# Antibody Fv variants against a Flavobacteriaceae PH domain-containing protein

Target, a PH domain-containing protein from Flavobacteriaceae: MEERKKWLDAVEKFRIDINTIVICPHCEKGNLIVNDVAFDESEINKGGERFIECLTCGKFEIVLYRRPPENWYSKNNTNGLS

Starting Fv, numbered sequentially along each chain: VH: QVQLQESGPGLVKPSETLSLTCTVSGFSIPKYFDHWVRQAPGKGLEWLGVIYASGVTNYNTPFTSRLTISVDTSKNQFSLKLSSVTAADTAVYYCARYELGSGVHWGQGTLVTVSS VL: EIVLTQSPDFQSVTPKEKVTITCRASQSVEYKLHWYQQKPDQSPKLLIKHADTLDSGIPSRFSGSGSGTDFTLTINSLEAEDAATYYCQQFFDLPETFGQGTKLEIK

Backbone model:
């Protein structure tokens, strides 16, 4: 439950500022990275999934956006390359 | 399109290990999660486990002591081993790949019968 | 473990009618719920992802709604080919779980 709240907080932080640094809620050793994947790559603003993962432990969160945030597709990995 | 195909013996003796391989072909996006699901004859779907890109696995509770899911990236395959099988493990076994932003792709399923 | 309970278990339905299937979760799964269609001797087919998002190639007569604990799959004008068993699946928490299934038959 507490870890879940930290994941939800991370989702909101990235929604507001894609460049924010968030430490993995599970392992507390790695930074989270973000990748956005649209359902239809020819119409990316119609929605998709934001994948937030820790490359250190492999834990992740998938966020469905039907109306993507303003920083959608602006950086698909700001804290690591994947 | 990505395609998945299960392979392995259709008949396994009690107490032995059930072993299946899922071969993935076609184009797949780089972010995905690979699952095994089974369905006993006339019954519903039962999730067995998942393997993530990191190599981390998670297994359904009843199977934690008997189930191993692994990946062979050089062959585009992932596999299932279920030890100490009984007749209760008779089922159609499906492999499935969840592709981020896309959907879930299923193999056609393979029936495994546990019988002497 | 999150239990998904579908209702009804079985329904005999007339073509062109509206069909509603429900899925109730034992605790909130947010929007992390999929709906599948399975015809006899076939693999499950994804219909609805994330509770309400129609998968590519699925006819628009299918729709999904709900969040949290109460979810609904709707077929707005049933066609004969829709005779199948329907499953909900949650992927909010491990282990992932399926509902027990709802079988639709054409009358």

All structures and binding outcomes described here come from computation, not experiment.

## The VH and VL loops

Step 1 makes the change VH G101D in CDR-H3, which, per the model, probably lowers affinity for the target. Aspartate adds a charge and restricts a backbone that glycine leaves flexible. Neither design can be placed reliably on the target, so no contact explains the loss. The starting design remains the current lead.

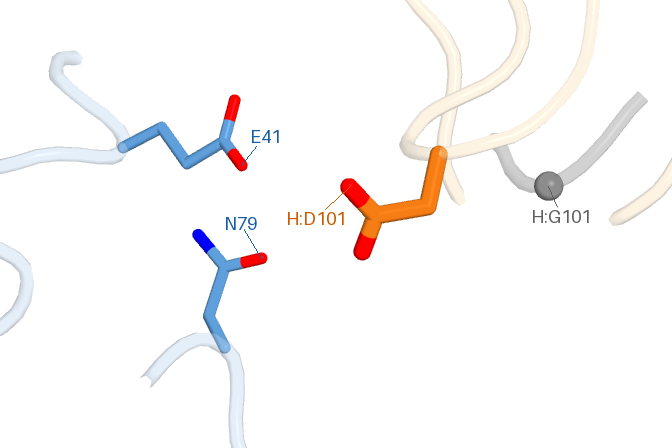
VH G101D near target E41 and N79, with the old binder laid onto the new pose (old side chain gray, new one orange, target residues blue). Here and below, any dashes link polar atoms that lie close in one sampled model; only those that persist from model to model count as bonds in the text.

Step 2 tests VH S54N in CDR-H2, and predicted target engagement is comparable to that of the current lead. One small polar residue replaces another, and the binding geometry is uncertain with either. The change is not kept.

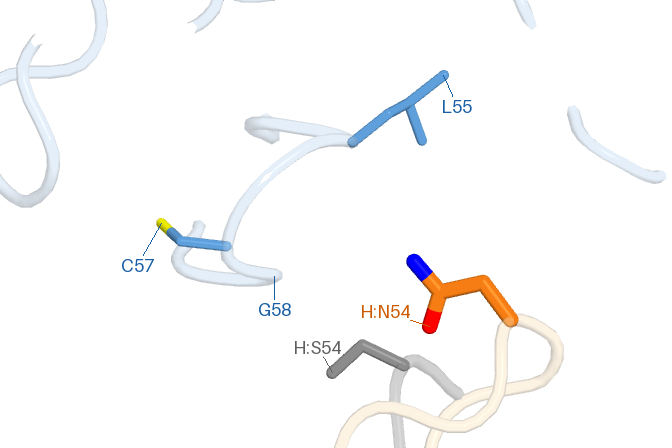
VH S54N with target L55, C57 and G58.

Step 3 introduces VL H50S in CDR-L2: predicted binding deteriorates versus the current lead. Serine lacks the reach and packing surface of the histidine ring, which may matter, although neither complex is defined well enough to show it. VL H50 stays.

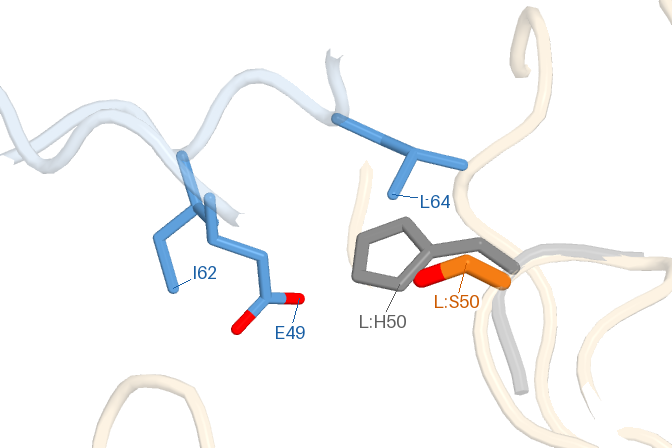
VL H50S with target E49, I62 and L64.

Step 4 gives the VH Y98I variant in CDR-H3, which is expected to bind the target more weakly. Isoleucine offers neither an aromatic ring nor a hydroxyl group. Without a dependable pose, the loss cannot be assigned to either feature.

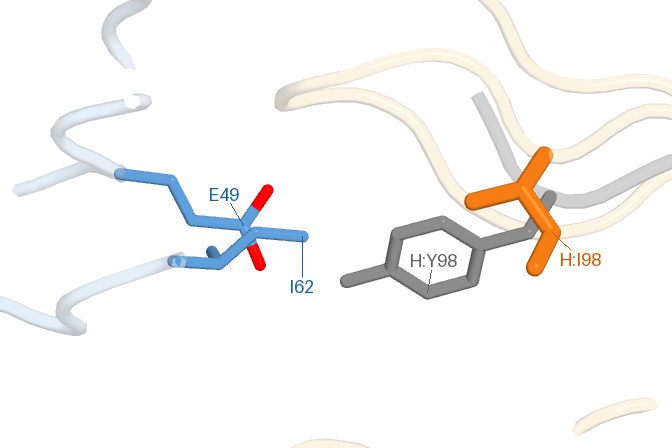
VH Y98I beside target E49 and I62.

Step 5 combines VL E30Q/T53N, in CDR-L1 and CDR-L2, and the model suggests that the pair lowers affinity. The first change removes a negative charge, and the second trades a branched side chain for an amide. Their effects are not separated, and the placement of the Fv remains uncertain.

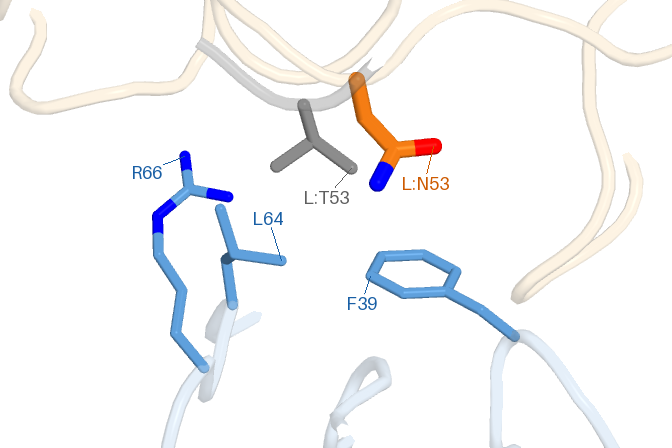
VL T53N with target F39, L64 and R66.

Step 6 tests VH L100H in CDR-H3, and computed engagement is reduced relative to the current lead. A polar ring may be a poor substitute for a hydrophobic leucine here, but there are no trustworthy contacts in this comparison to support the idea.

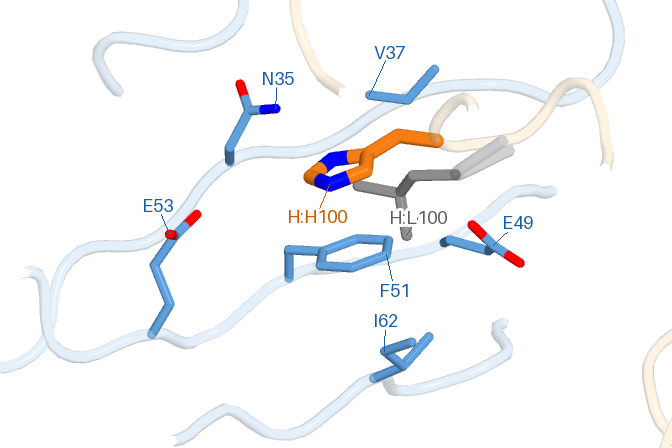
VH L100H among target V37, E49, F51 and I62.

Step 7 pairs VH G101I in CDR-H3 with VL D52E in CDR-L2: predicted binding worsens. Isoleucine adds bulk where there was no side chain, while glutamate keeps the charge but extends it by one carbon. The pose is again unresolved, and either change could be responsible. The starting design is still the current lead.

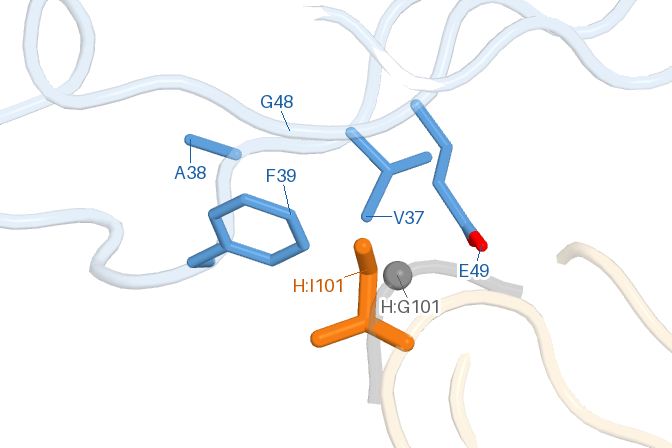
VH G101I with target V37, A38, F39 and E49.

Step 8 gives the VH F33M variant in CDR-H1, which, all told, is predicted to bind about as well as the current lead. VH M33 rests against target F51 and F60, a reasonable setting for a flexible hydrophobic side chain. The current lead offers no reliable contacts for comparison, and VH F33 is retained.

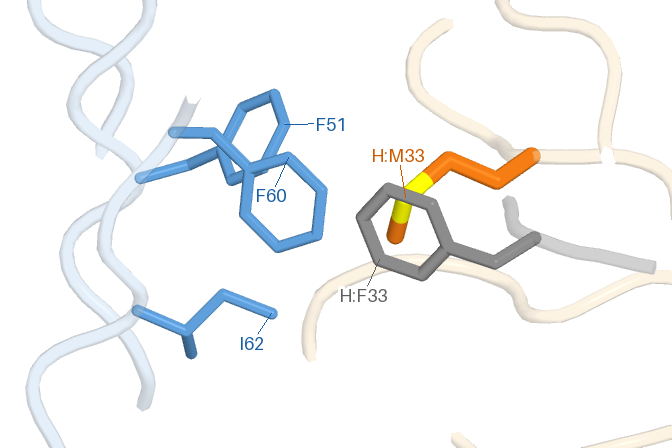
VH F33M with target F51, F60 and I62.

## CDR-H2, CDR-H3 and CDR-L2

Step 9 makes VH V56R in CDR-H2, which, per the model, probably boosts affinity greatly. With valine the complex has no settled geometry, whereas VH R56 lies against target G58 and hydrogen-bonds to its backbone. Glycine leaves its main chain accessible, and the long arginine plausibly anchors the loop there. This variant becomes the current lead.

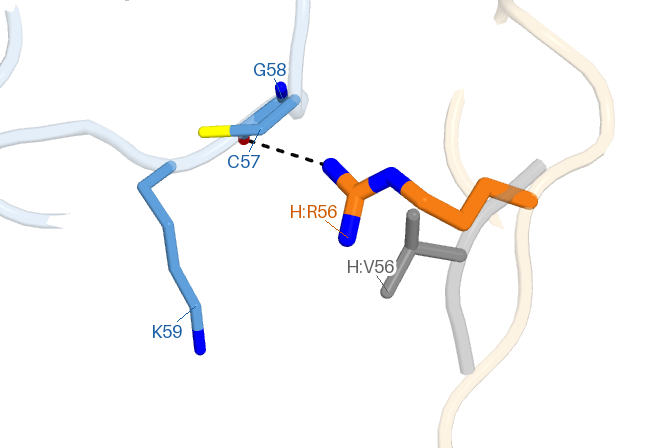
VH V56R with target C57, G58 and K59.

Step 10 combines VH A53Y/S102R, and predicted engagement is much improved. In CDR-H2, VH A53 has no consistent contact, while the tyrosine packs against target F51 and hydrogen-bonds to target E53. In CDR-H3, VH S102 only grazes target E49, while the arginine forms a salt bridge with target E41 and a hydrogen bond to the backbone of target A38.

Elsewhere, VH R56 loses its hydrogen bond to target G58 but gains packing against target C57, and VH L100 loses contact with target I62. Both new side chains find complementary partners, so neither can take sole credit. Both are carried forward.

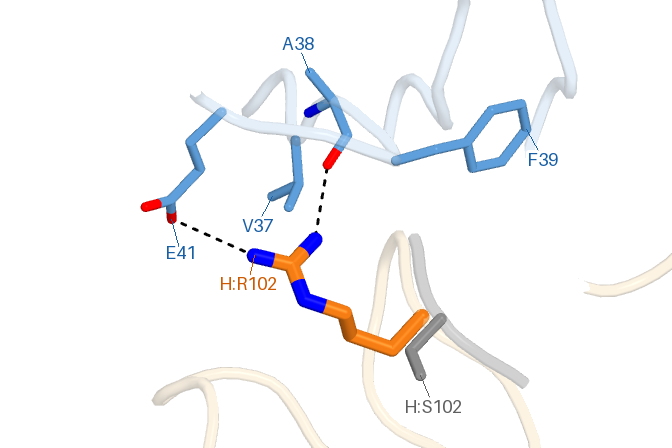
VH S102R with target V37, A38, F39 and E41.

Step 11 introduces VH G101F in CDR-H3: predicted binding deteriorates sharply. In the current lead, the backbone of VH G101 hydrogen-bonds to target E49, but with phenylalanine the Fv can no longer be placed with confidence. The loop probably approaches too closely to admit a large side chain, which would also fit the aspartate and isoleucine variants. Glycine stays.

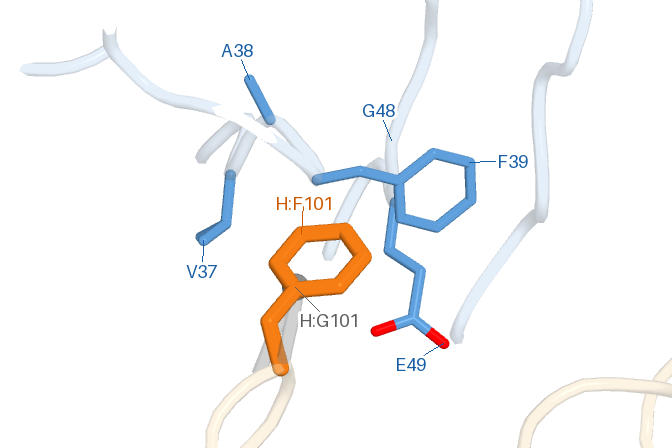
VH G101F with target V37, F39, G48 and E49.

Step 12 gives the VH L100T variant, which is expected to bind far more weakly. Leucine spans target V37, E49 and F51, all on strands, whereas threonine reaches only F51. The shorter, more polar side chain seems to leave this surface poorly covered. A new contact between VL T53 and target F39 does not compensate, and the change is dropped.

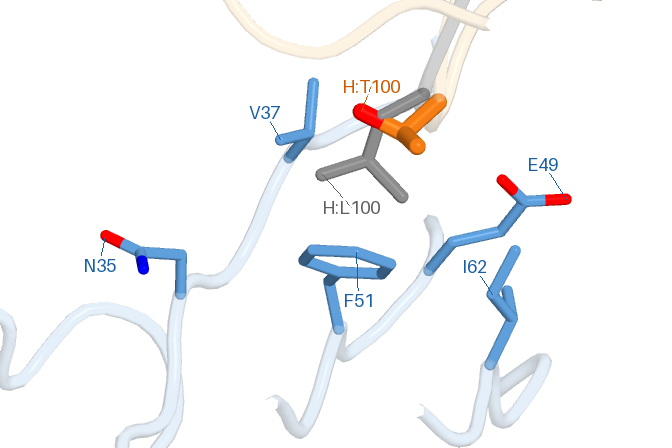
VH L100T with target V37, E49 and F51.

Step 13 pairs VH L100I with VL T53I, and the model indicates lower affinity. Like threonine, VH I100 keeps target F51 but loses V37 and E49, suggesting that the shape of leucine matters as well as its hydrophobicity. In CDR-L2, VL T53 touches target L64 and hydrogen-bonds to target R66. Isoleucine there gives up the bond and packs against target F39, L64 and R66. The cost cannot be divided between the changes, and neither is kept.

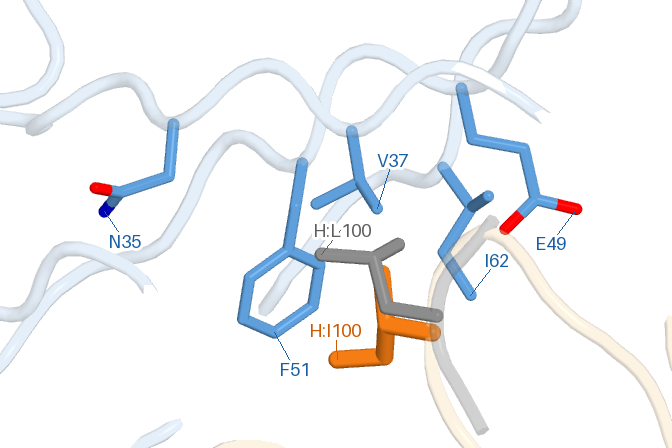
VH L100I among target V37, E49, F51 and I62.

## CDR-H1, CDR-H2 and CDR-L1

Step 14 tests VH R56K with VL E30Y, and computed engagement is greatly reduced. In the current lead, VH R56 hydrogen-bonds to the backbone of target T56 and lies along target C57 and G58, while VL E30 forms a salt bridge with target R4 on a helix. The variant has no dependable pose. Lysine keeps the charge but lacks the flat guanidinium group, and tyrosine cannot replace an ion pair, so either change may contribute. Both are discarded.

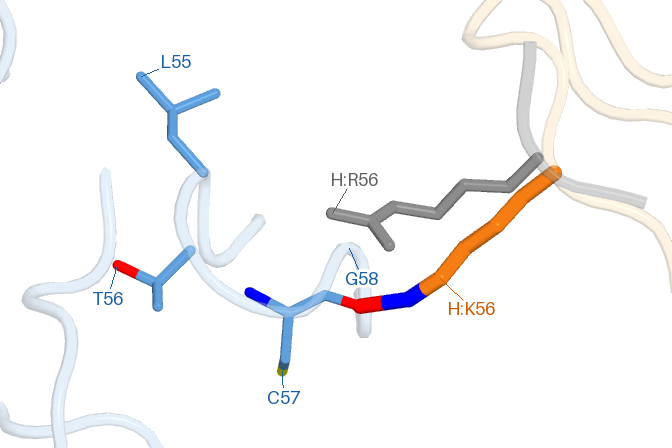
VH R56K with target L55, T56, C57 and G58.

Step 15 introduces VH K31I in CDR-H1: predicted binding improves over the current lead. Both side chains pack against target N35 and F51, but isoleucine forfeits a salt bridge with target E53. Meanwhile, VH I29 gains contact with target V37, and VH R56 and VH R102 gain hydrogen bonds to the backbones of target L55 and F39, respectively. A compact hydrophobic residue may let the loops seat better, outweighing the lost ion pair. This variant becomes the current lead.

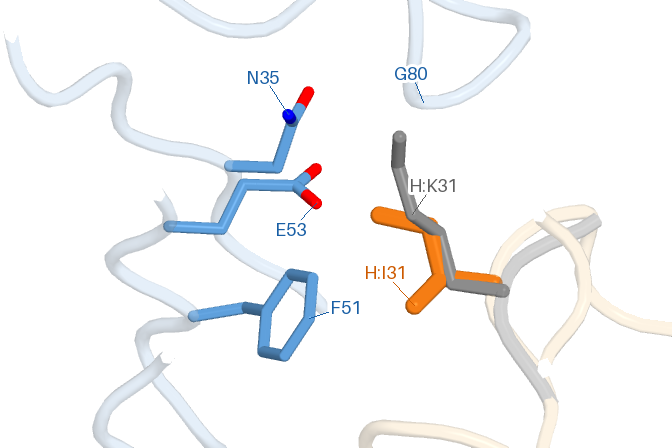
VH K31I with target N35, F51 and E53.

Step 16 combines VH I31R with VL E30W, and all told the variant is predicted to bind far more weakly. VH R31 keeps target N35 but exchanges target F51 for L81. VL W30 touches target L8 in place of the salt bridge with target R4. Also lost are the packing of VH I29 against target V37, that of VH Y98 against target E49, and the bond from VH R56 to target L55, although VH L100 regains target I62. The disturbance spreads across several loops and cannot be traced to one change. Neither is kept.

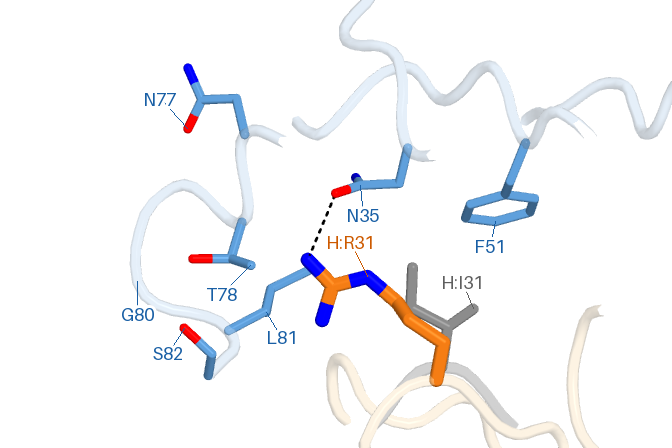
VH I31R with target N35, F51 and L81.

Step 17 pairs VH Y53W with VL E30W, which, per the model, probably lowers affinity substantially. VH W53 still packs against target F51 but no longer hydrogen-bonds to target E53, and VL W30 again trades the salt bridge with target R4 for contact with L8. The same secondary losses at VH I29, R56 and Y98 recur. New hydrogen bonds from VH R56 to the target C57 backbone and from the VL F92 backbone to target R4 do not offset them, nor does contact between VH L100 and target I62. Every variant lacking VL E30 fares worse, which suggests that its charge matters, though it is never changed alone. The current lead stands.

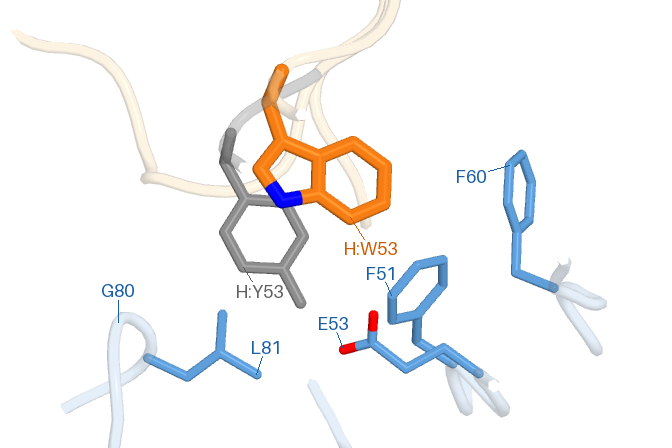
VH Y53W with target F51, E53 and F60.

## The whole interface

The best design overall comes from step 15 and carries VH K31I/A53Y/V56R/S102R with an unchanged VL. It is predicted to bind far better than the start, and its interface is modelled with confidence.

Final Fv: VH: QVQLQESGPGLVKPSETLSLTCTVSGFSIPIYFDHWVRQAPGKGLEWLGVIYYSGRTNYNTPFTSRLTISVDTSKNQFSLKLSSVTAADTAVYYCARYELGRGVHWGQGTLVTVSS VL: EIVLTQSPDFQSVTPKEKVTITCRASQSVEYKLHWYQQKPDQSPKLLIKHADTLDSGIPSRFSGSGSGTDFTLTINSLEAEDAATYYCQQFFDLPETFGQGTKLEIK

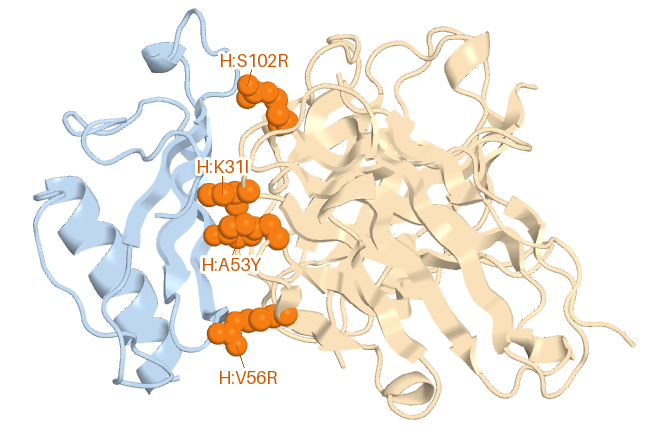
The final complex, with the target pale blue, the Fv pale orange and the side chains that differ from the start as orange spheres.

The predictions favor hydrophobic and aromatic cover over the target strands bearing V37, F51, F60 and I62, supplied by VH I29, I31, F33, Y52, Y53, Y98 and L100. The acidic residues on this surface take hydrogen-bonding partners: VH Y53 for target E53, and VH Y98, the VH G101 backbone and VL H50 for target E49.

Around this patch, the predictions favor long hydrogen-bond donors and complementary charges. Arginine at VH 56, the largest gain from a single change, reaches the backbone of target L55 and T56. Arginine at VH 102 engages target E41 and the backbone of A38 and F39. VL E30 pairs with target R4, VL K32 with target E61, and VL D52 and T53 with target R66.

The single changes argue against adding a bulky or charged side chain at VH 101, putting a polar residue at VH 100, or removing the rings at VH 98 and VL 50. The paired changes argue, less firmly, against replacing VL E30 or giving up the hydrogen bonds of VH Y53 and VL T53. Even close substitutes, such as lysine at VH 56 and isoleucine at VH 100, appear only in variants predicted to bind more weakly.